Client: The target is thioredoxin 1 from Peptococcus, with this sequence: MMNISEMDQALFDERIQNNKETCIIVFTKESCNVCRKLEPIVDKLAAEYTAENKPVQFYHMDVLQPDARKIFKSWKLVGVPQTVFIREGEYVDALPGALNEAILRKEIDALINPKESFVDRLKGLFK

The starting design is a 63-residue minibinder: SREEKLKKAIEKAKKLAEKLKKRGYAYEIIIKDENGKVLYKLIYYIPGKYPEPLSVYIDVDDD

Co-folded model of the target and the binder:
């Protein structure tokens, strides 16, 4: 992925915990064929959102790496791929599966714009 | 044992499926062994719609 930074423990500590970034982290592994469908979509959006100066960063973790696996398990994630949404250093949500572009745009925009997220949460309360 | 690991993986897959269904997504959750053999699938299609299912791979041996 050309437009997404690989994240290790040191970068996680710096960007997420210390700097309180708003970002997404995509978890994959090499043997995951459906992960190959998601990666180019996320890479495209990373380039687009960066070019538009949107306040969101894009990271990748390989779940076969020890640091990534520890973080993955700490969030109790199951299965790959996973797209994790972090707002101002805080875990907000994780969406499993090979998401399409429309879903990714919707969720990333909601991450950046809390007013949309608040309305969606209100709808969930009346379920 | 393999049976115990598979049962645990199926329970995790069911919780994942409930999350996806609650969000209105069709899904295909596939549990595989170390050789890539499919051991179990949970599949849900949305009637009257034809959305792409969200595909998820679970390794039966993941803790």
């Amino acid at each position: 992925m050309m437009n997404i930074s690989e994240m290790d423990q040191a970068l996680f500590d710096e960007r997420i915990q210390n700097n309180k970034e708003t970002c997404i982290i995509v978890f994959t592994k090499e043997s995951c064929n459906v992960c190959r469908k998601l990666e180019p979509i996320v890479d495209k959006l990373a380039a687009e959102y960066t070019a538009e100066n949107k306040p969101v960063q894009f990271y990748h973790m390989d779940v076969l790496q020890p640091d990534a696996r520890k973080i993955f398990k700490s969030w109790k994630l199951v299965g790959v791929p996973q797209t994790v949404f972090i707002r101002e250093g805080e875990y907000v949500d994780a969406l499993p599966g090979a998401l399409n572009e429309a879903i990714l745009r919707k969720e990333i925009d909601a991450l950046i714009n809390p007013k949309e997220s608040f309305v969606d949460r209100l709808k969930g309360l009346f379920k | 044992s393999r049976e115990e690991k598979l049962k645990k993986a199926i329970e995790k897959a069911k919780k994942l499926a409930e999350k996806l269904k609650k969000r209105g997504y069709a899904y295909e959750i596939i549990i595989k062994d170390e050789n890539g053999k499919v051991l179990y699938k949970l599949i849900y299609y949305i009637p009257g719609k034809y959305p792409e299912p969200l595909s998820v791979y679970i390794d039966v041996d993941d803790d």

Where does it sit?

Consultant: Its third strand lies along the target loops carrying Val80 and Ala98, near Cys32, while its first helix covers the area around the target's Pro96. All structures and binding outcomes here are computed predictions, not measurements.

Client: The first variant has alanine in place of Lys22, tyrosine in place of Leu54 and leucine in place of Ile58. Lys22 has no steady partner, while the strand residues Leu54 and Ile58 touch the target's Leu99 and Val78, respectively. Does this loosen the binder's hold?

Consultant: Yes, the predicted hold is greatly reduced. Tyr54 reaches the target's Pro96, Leu99 and Ile103, but Leu58 only grazes Val78, and the binder's Leu20 leaves Pro96. The large ring may crowd the interface, though its effect isn't isolated.

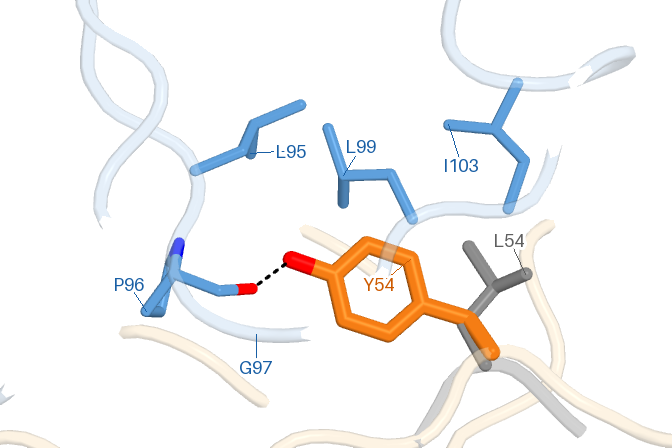
Tyrosine (orange) in place of Leu54 (gray) near target residues Pro96, Leu99 and Ile103 (blue), with the old binder laid onto the new pose. Throughout, dashed lines are the polar contacts of just the one model drawn; some don't hold up in repeat predictions, and the text doesn't count them.

Client: Leu20 rests on the target's Pro96, Tyr57 on Cys32 and Val34, and Ile58 on Val78. Do phenylalanine, glutamine and glutamate in their respective places leave binding intact?

Consultant: No, predicted binding is severely impaired. No reliable pose emerges, so there are no contacts to explain why.

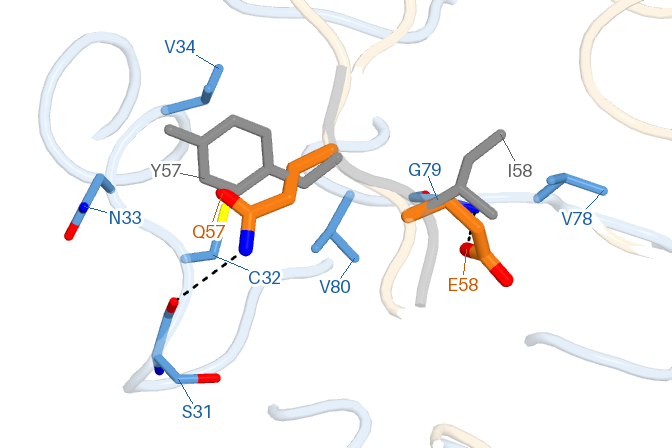
Glutamine in place of Tyr57 and glutamate in place of Ile58, near target Cys32, Val34 and Val78.

Client: Is binding gained or reduced with histidine in place of Glu52, an unengaged loop residue, and methionine in place of Leu54, which touches the target's Leu99?

Consultant: Sharply reduced, in the prediction. His52 finds no partner, and Met54 keeps Leu99 while adding the target's Ile103. The contacts don't account for the drop.

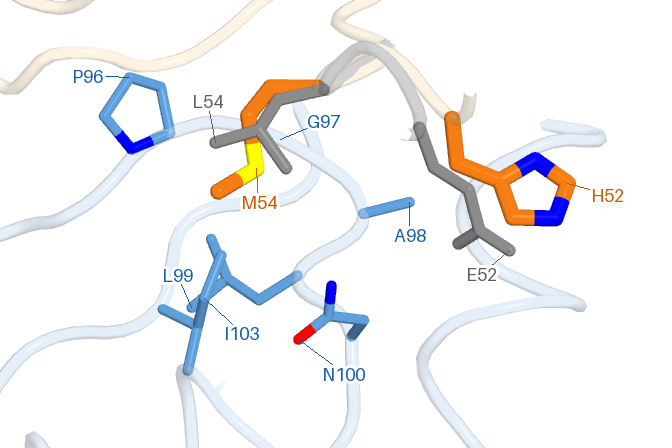
Methionine in place of Leu54 and histidine in place of Glu52, near target Leu99, Asn100 and Ile103.

Client: The helix's Leu16 lies against the target's Pro96, and Leu54 against Leu99. Asparagine in place of Leu16 with threonine in place of Leu54 would impair recognition. True?

Consultant: Not true; predicted recognition improves, and this becomes the parent for further substitutions. Asn16 stays on Pro96 and hydrogen-bonds to the target's Gln82 and Val78 backbone. Thr54 fits against target Gly97, Ala98 and Leu99, while the binder's Arg23 and Tyr25 pick up Glu107. Compact polar side chains may suit this exposed backbone, but neither substitution can take sole credit.

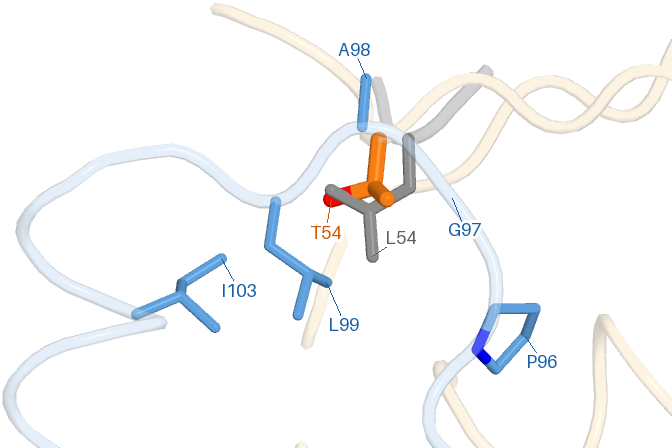
Threonine in place of Leu54, beside target Gly97, Ala98 and Leu99.

Client: Lys12 touches the target's Val78, Arg23 forms salt bridges with Asp93 and Glu107, and Val56 sits among Gly79, Pro96 and Gly97. What's the outcome of arginine in place of Lys12, leucine in place of Arg23 and glutamine in place of Val56?

Consultant: A large predicted reduction. Arg12 keeps Val78, but Leu23 cannot form salt bridges, Gln56 makes only faint contact, and Asn16 loses the target's Gln82. Both lost charge pairing and looser packing probably contribute.

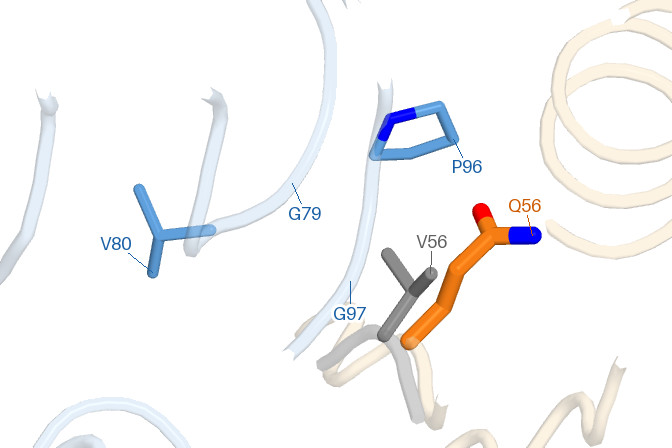
Glutamine in place of Val56, near target Gly79, Pro96 and Gly97.

Client: Tyr57 leans on the target's Cys32 and Val34 and pairs backbones with Val80. Does glutamate in its place weaken the hold?

Consultant: No, the modelled hold becomes firmer, making this the parent. Glu57 keeps those contacts and adds hydrogen bonds to the backbone of target Asn33 and Val34. These residues begin a helix, where free backbone NH groups likely welcome a negative carboxylate.

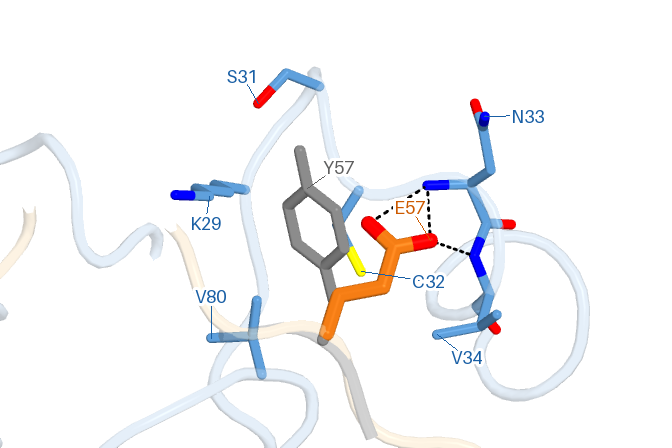
Glutamate in place of Tyr57, beside target Cys32, Asn33 and Val34.

Client: Does aspartate in place of Glu57, the residue making those hydrogen bonds, leave binding intact?

Consultant: No, it badly impairs predicted binding. Asp57 still touches the target's Val34 and pairs with Val80, but both bonds to the helix and the Cys32 contact vanish. The binder's Ile58 also leaves Val78. With the charge unchanged, the likely problem is a side chain one carbon too short.

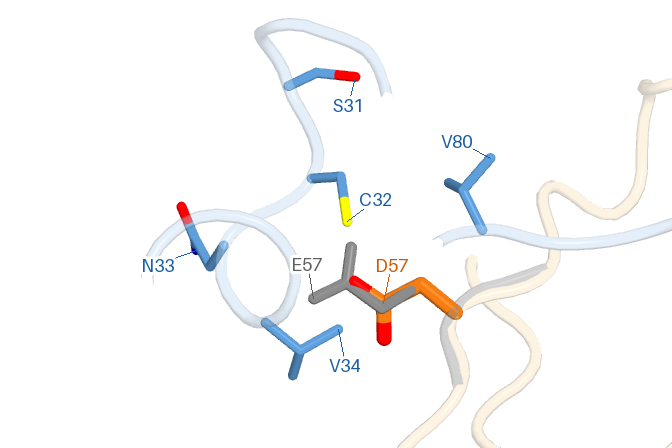
Aspartate in place of Glu57, beside target Cys32, Asn33 and Val34.

Client: The binder's Lys32, on its first strand, just brushes the target's Asn33. Is binding gained or reduced with asparagine in its place?

Consultant: Greatly reduced, as computed. Asn32 has no steady contact, and the pose shifts: the binder's Tyr44 meets the target's Leu99 and Ile103, while Thr54 loses Leu99 and Glu57 loses Cys32. The lysine may help orient the binder despite its light touch.

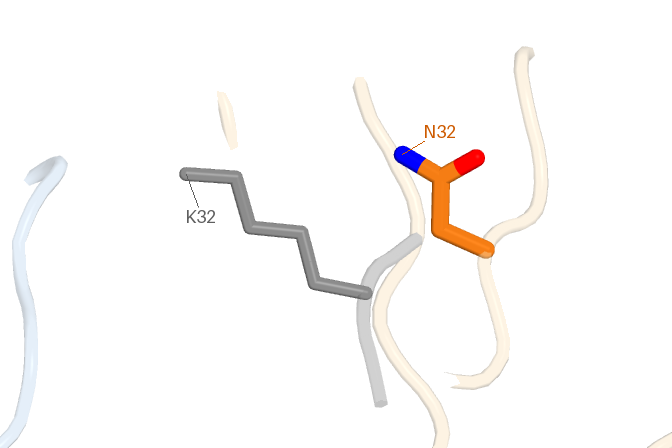
Asparagine in place of Lys32, with the old binder laid onto the new pose.

Client: Along the third strand, Ser55 touches the target's Val34, Val56 nestles by Pro96, and Glu57 bonds to the helix start. Glycine, threonine and tyrosine in their respective places would impair recognition. True?

Consultant: True, predicted recognition suffers heavily. Gly55 retains only a backbone bond to target Ala98, Thr56 trades its packing for a hydrogen bond to Gly97, and Tyr57 touches Lys29 but drops the helix bonds. Backbone pairing survives, which suggests it is insufficient without well-fitted side chains.

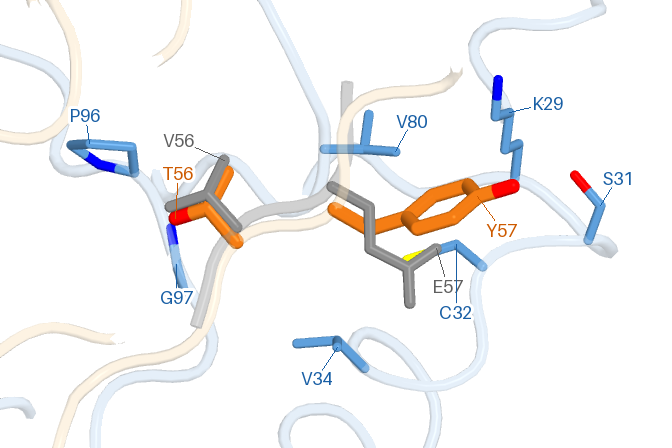
Tyrosine in place of Glu57 and threonine in place of Val56, near target Lys29, Val34 and Gly97.

Client: What's the outcome of arginine in place of Lys15 in the helix and leucine in place of Ile46 in a loop? Neither has a steady target contact.

Consultant: No meaningful shift is predicted, so the parent stays. Arg15 skims the target's Val78 and Leu46 remains unengaged. These peripheral positions seem to tolerate similar side chains.

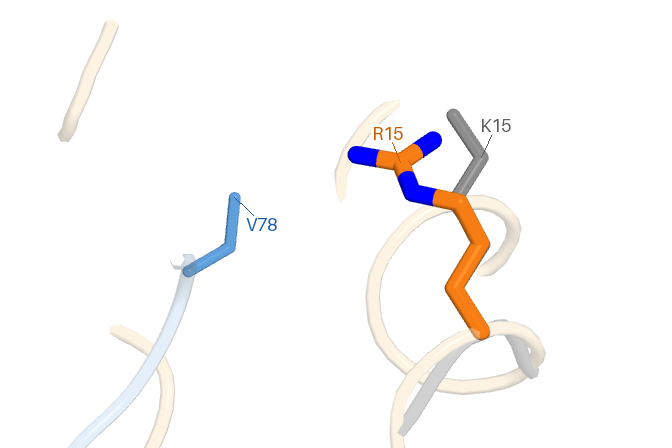
Arginine in place of Lys15, near target Val78.

Client: Leu20 and Val56 both touch the target's Pro96, and Asp59 grazes Lys29. Does the hold weaken with methionine in place of Leu20, alanine in place of Val56 and glutamine in place of Asp59?

Consultant: Yes, the expected hold is much reduced. Met20 and Gln59 make much the same contacts as before, but Ala56 scarcely reaches the target, and Asn16 loses its bond to target Gln82. An underfilled space at position 56 is a plausible cause.

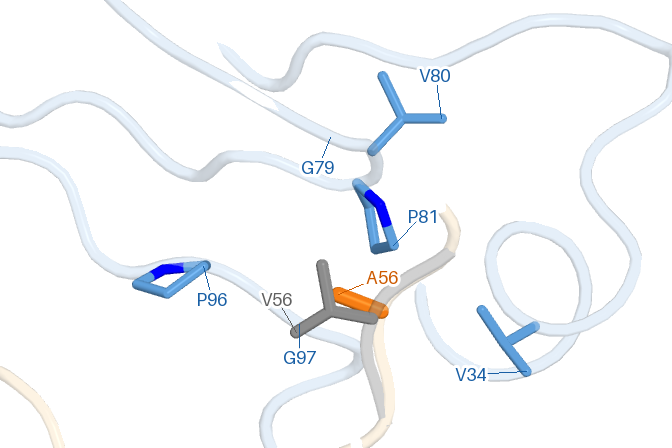
Alanine in place of Val56, near target Gly79, Val80, Pro96 and Gly97.

Client: Glu57 bonds to the target's Asn33 and Val34, and the loop residue Asp62 pairs with Arg69. Do aspartate in place of Glu57 and histidine in place of Asp62 leave binding intact?

Consultant: No, modelled binding falls steeply. The helix bonds and the Arg69 salt bridge disappear, and new bridges from Lys19 to target Asp93 and Asp63 to target Lys29 don't compensate. Asp57 is costly alone, so the histidine's share is unclear.

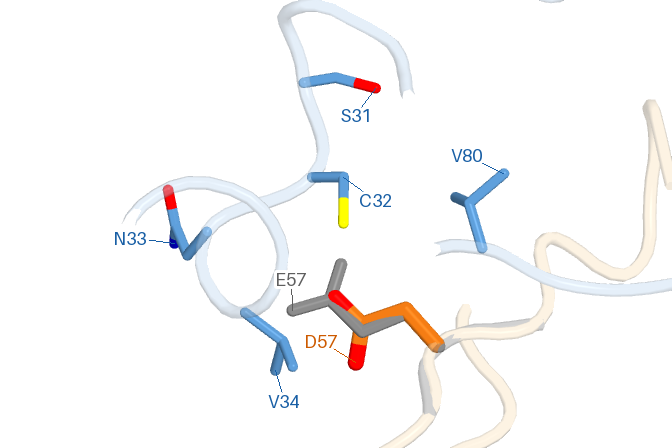
Aspartate in place of Glu57, near target Asn33, Val34 and Val80.

Client: Asn16 bonds to the target's Val78 and Gln82, Leu20 covers Pro96, and Glu57 caps the helix. Is binding gained or reduced with glutamine, phenylalanine and aspartate in their respective places?

Consultant: Reduced, by a wide predicted margin. Gln16 keeps both bonds and Phe20 spreads onto target Leu95 and Leu99, but Asp57 misses the helix backbone and Lys19 loses target Ala94 and Pro96. The short aspartate is again a likely contributor.

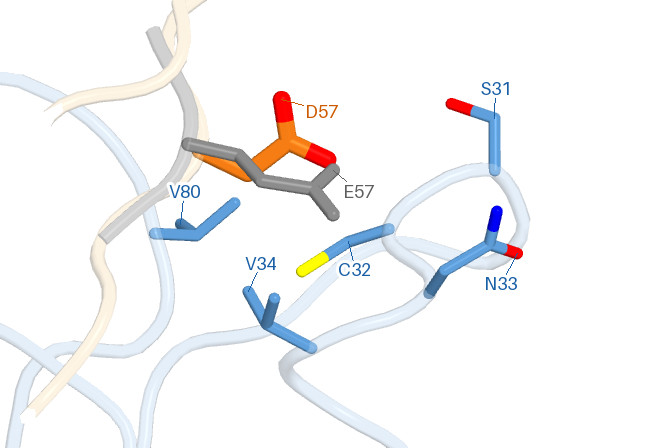
Aspartate in place of Glu57, near target Ser31, Cys32 and Val34.

Client: Lys12 touches the target's Val78, the loop's Lys49 has no partner, and Ser55 meets Val34 and pairs backbones with Ala98. What's the outcome of arginine in place of Lys12 and proline in place of both Lys49 and Ser55?

Consultant: A predicted improvement, and a new parent. Arg12 stays on Val78, Pro49 is unengaged, and Pro55 keeps the serine's contacts while also resting against Ala98. Lys19 gains target Tyr91 and Asp93, and Asn16 trades its Val78 hydrogen bond for packing. The prolines may stiffen the binder, but the three effects aren't separated.

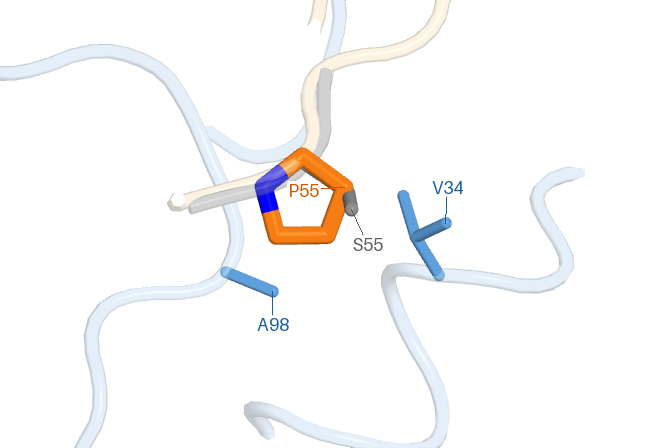
Proline in place of Ser55, beside target Val34 and Ala98.

Client: Val56 now contacts the target's Gly79, Val80, Pro96 and Gly97, while Asp59 hardly reaches Lys29. Do alanine in place of Val56 and glutamate in place of Asp59 loosen the hold?

Consultant: Yes, the computed hold is reduced. Glu59 gains a salt bridge to Lys29, but Ala56 gives up the close packing, and Asn16 again loses target Gln82. An exposed charge pair probably cannot repay the loss of valine's fit.

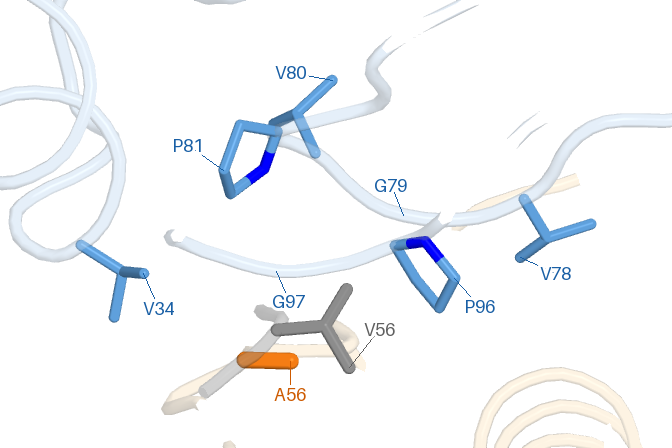
Alanine in place of Val56, near target Val34, Gly79, Pro96 and Gly97.

Client: The loop residue Tyr25 lies on the target's Ile103 and Glu107 and hydrogen-bonds to Lys106 and Glu107. Does arginine in its place leave binding intact?

Consultant: No, predicted binding is strongly impaired. Arg25 keeps Ile103 and forms a salt bridge with Glu107, but loses Lys106, and the binder's helix sheds contacts with target Val78, Gln82 and Tyr91. The ring may brace that helix better than a flexible, charged chain.

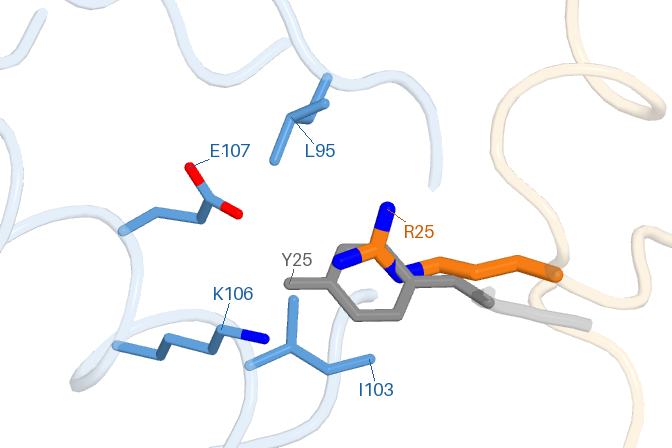
Arginine in place of Tyr25, near target Ile103, Lys106 and Glu107.

Client: Pro55 sits against the target's Val34 and Ala98. Alanine in its place would impair recognition. True?

Consultant: Not true; predicted recognition stays about steady, and the parent is kept. Ala55 packs less against Ala98 but retains the backbone bond and the Val34 contact. The proline ring here therefore seems unnecessary for the earlier gain.

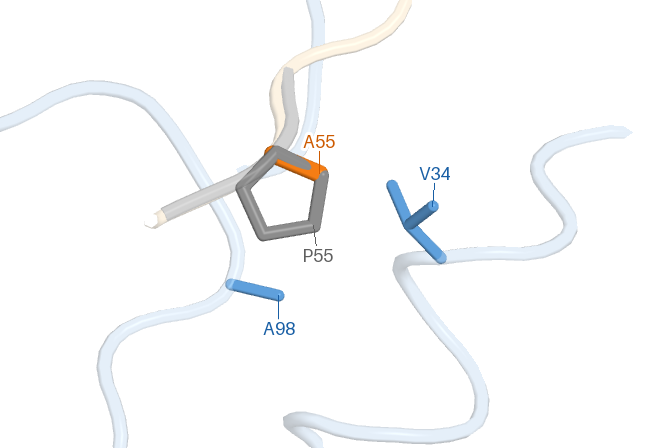
Alanine in place of Pro55, beside target Val34 and Ala98.

Client: Which design is best overall?

Consultant: The current parent, predicted to bind far better than the start: SREEKLKKAIERAKKNAEKLKKRGYAYEIIIKDENGKVLYKLIYYIPGPYPEPTPVEIDVDDD

It carries Arg12, Asn16, Pro49, Thr54, Pro55 and Glu57.

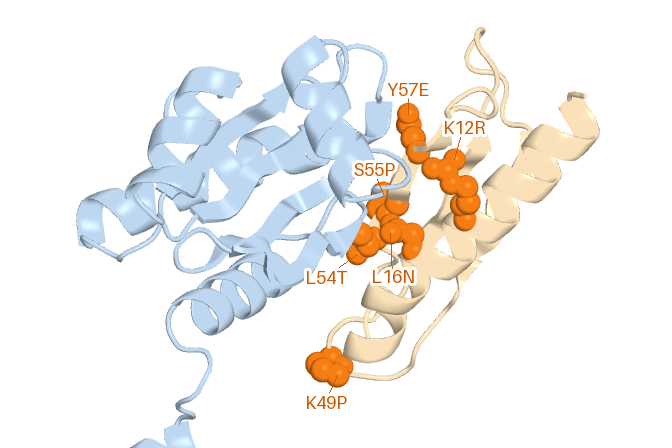
The final complex, with the target pale blue, the binder pale orange and side chains that differ from the start as orange spheres.

Client: What does this target want from a binder?

Consultant: The predictions favor a strand that pairs with the backbone of the target's Val80 and Ala98. On it, the clearest preference is glutamate at 57, long enough to cap the target helix at Asn33 and Val34. Valine appears to suit 56, although its replacements all come with other substitutions. Compact threonine fits 54, and either proline or alanine serves at 55.

On the binder's helix, they favor Asn16, introduced together with Thr54, bonding to target Gln82. The best design also keeps Leu20 over target Pro96, and positive Lys19 and Arg23 facing the acidic patch of Asp93 and Glu107. Beyond the helix, the binder's Tyr25 and Lys32 are both worth keeping.

They disfavor aspartate at 57, arginine at 25 and asparagine at 32, and, less certainly, large residues at 54 and smaller or polar ones at 56. In these models, an added salt bridge does not rescue a variant that gives up the central packing or the helix cap.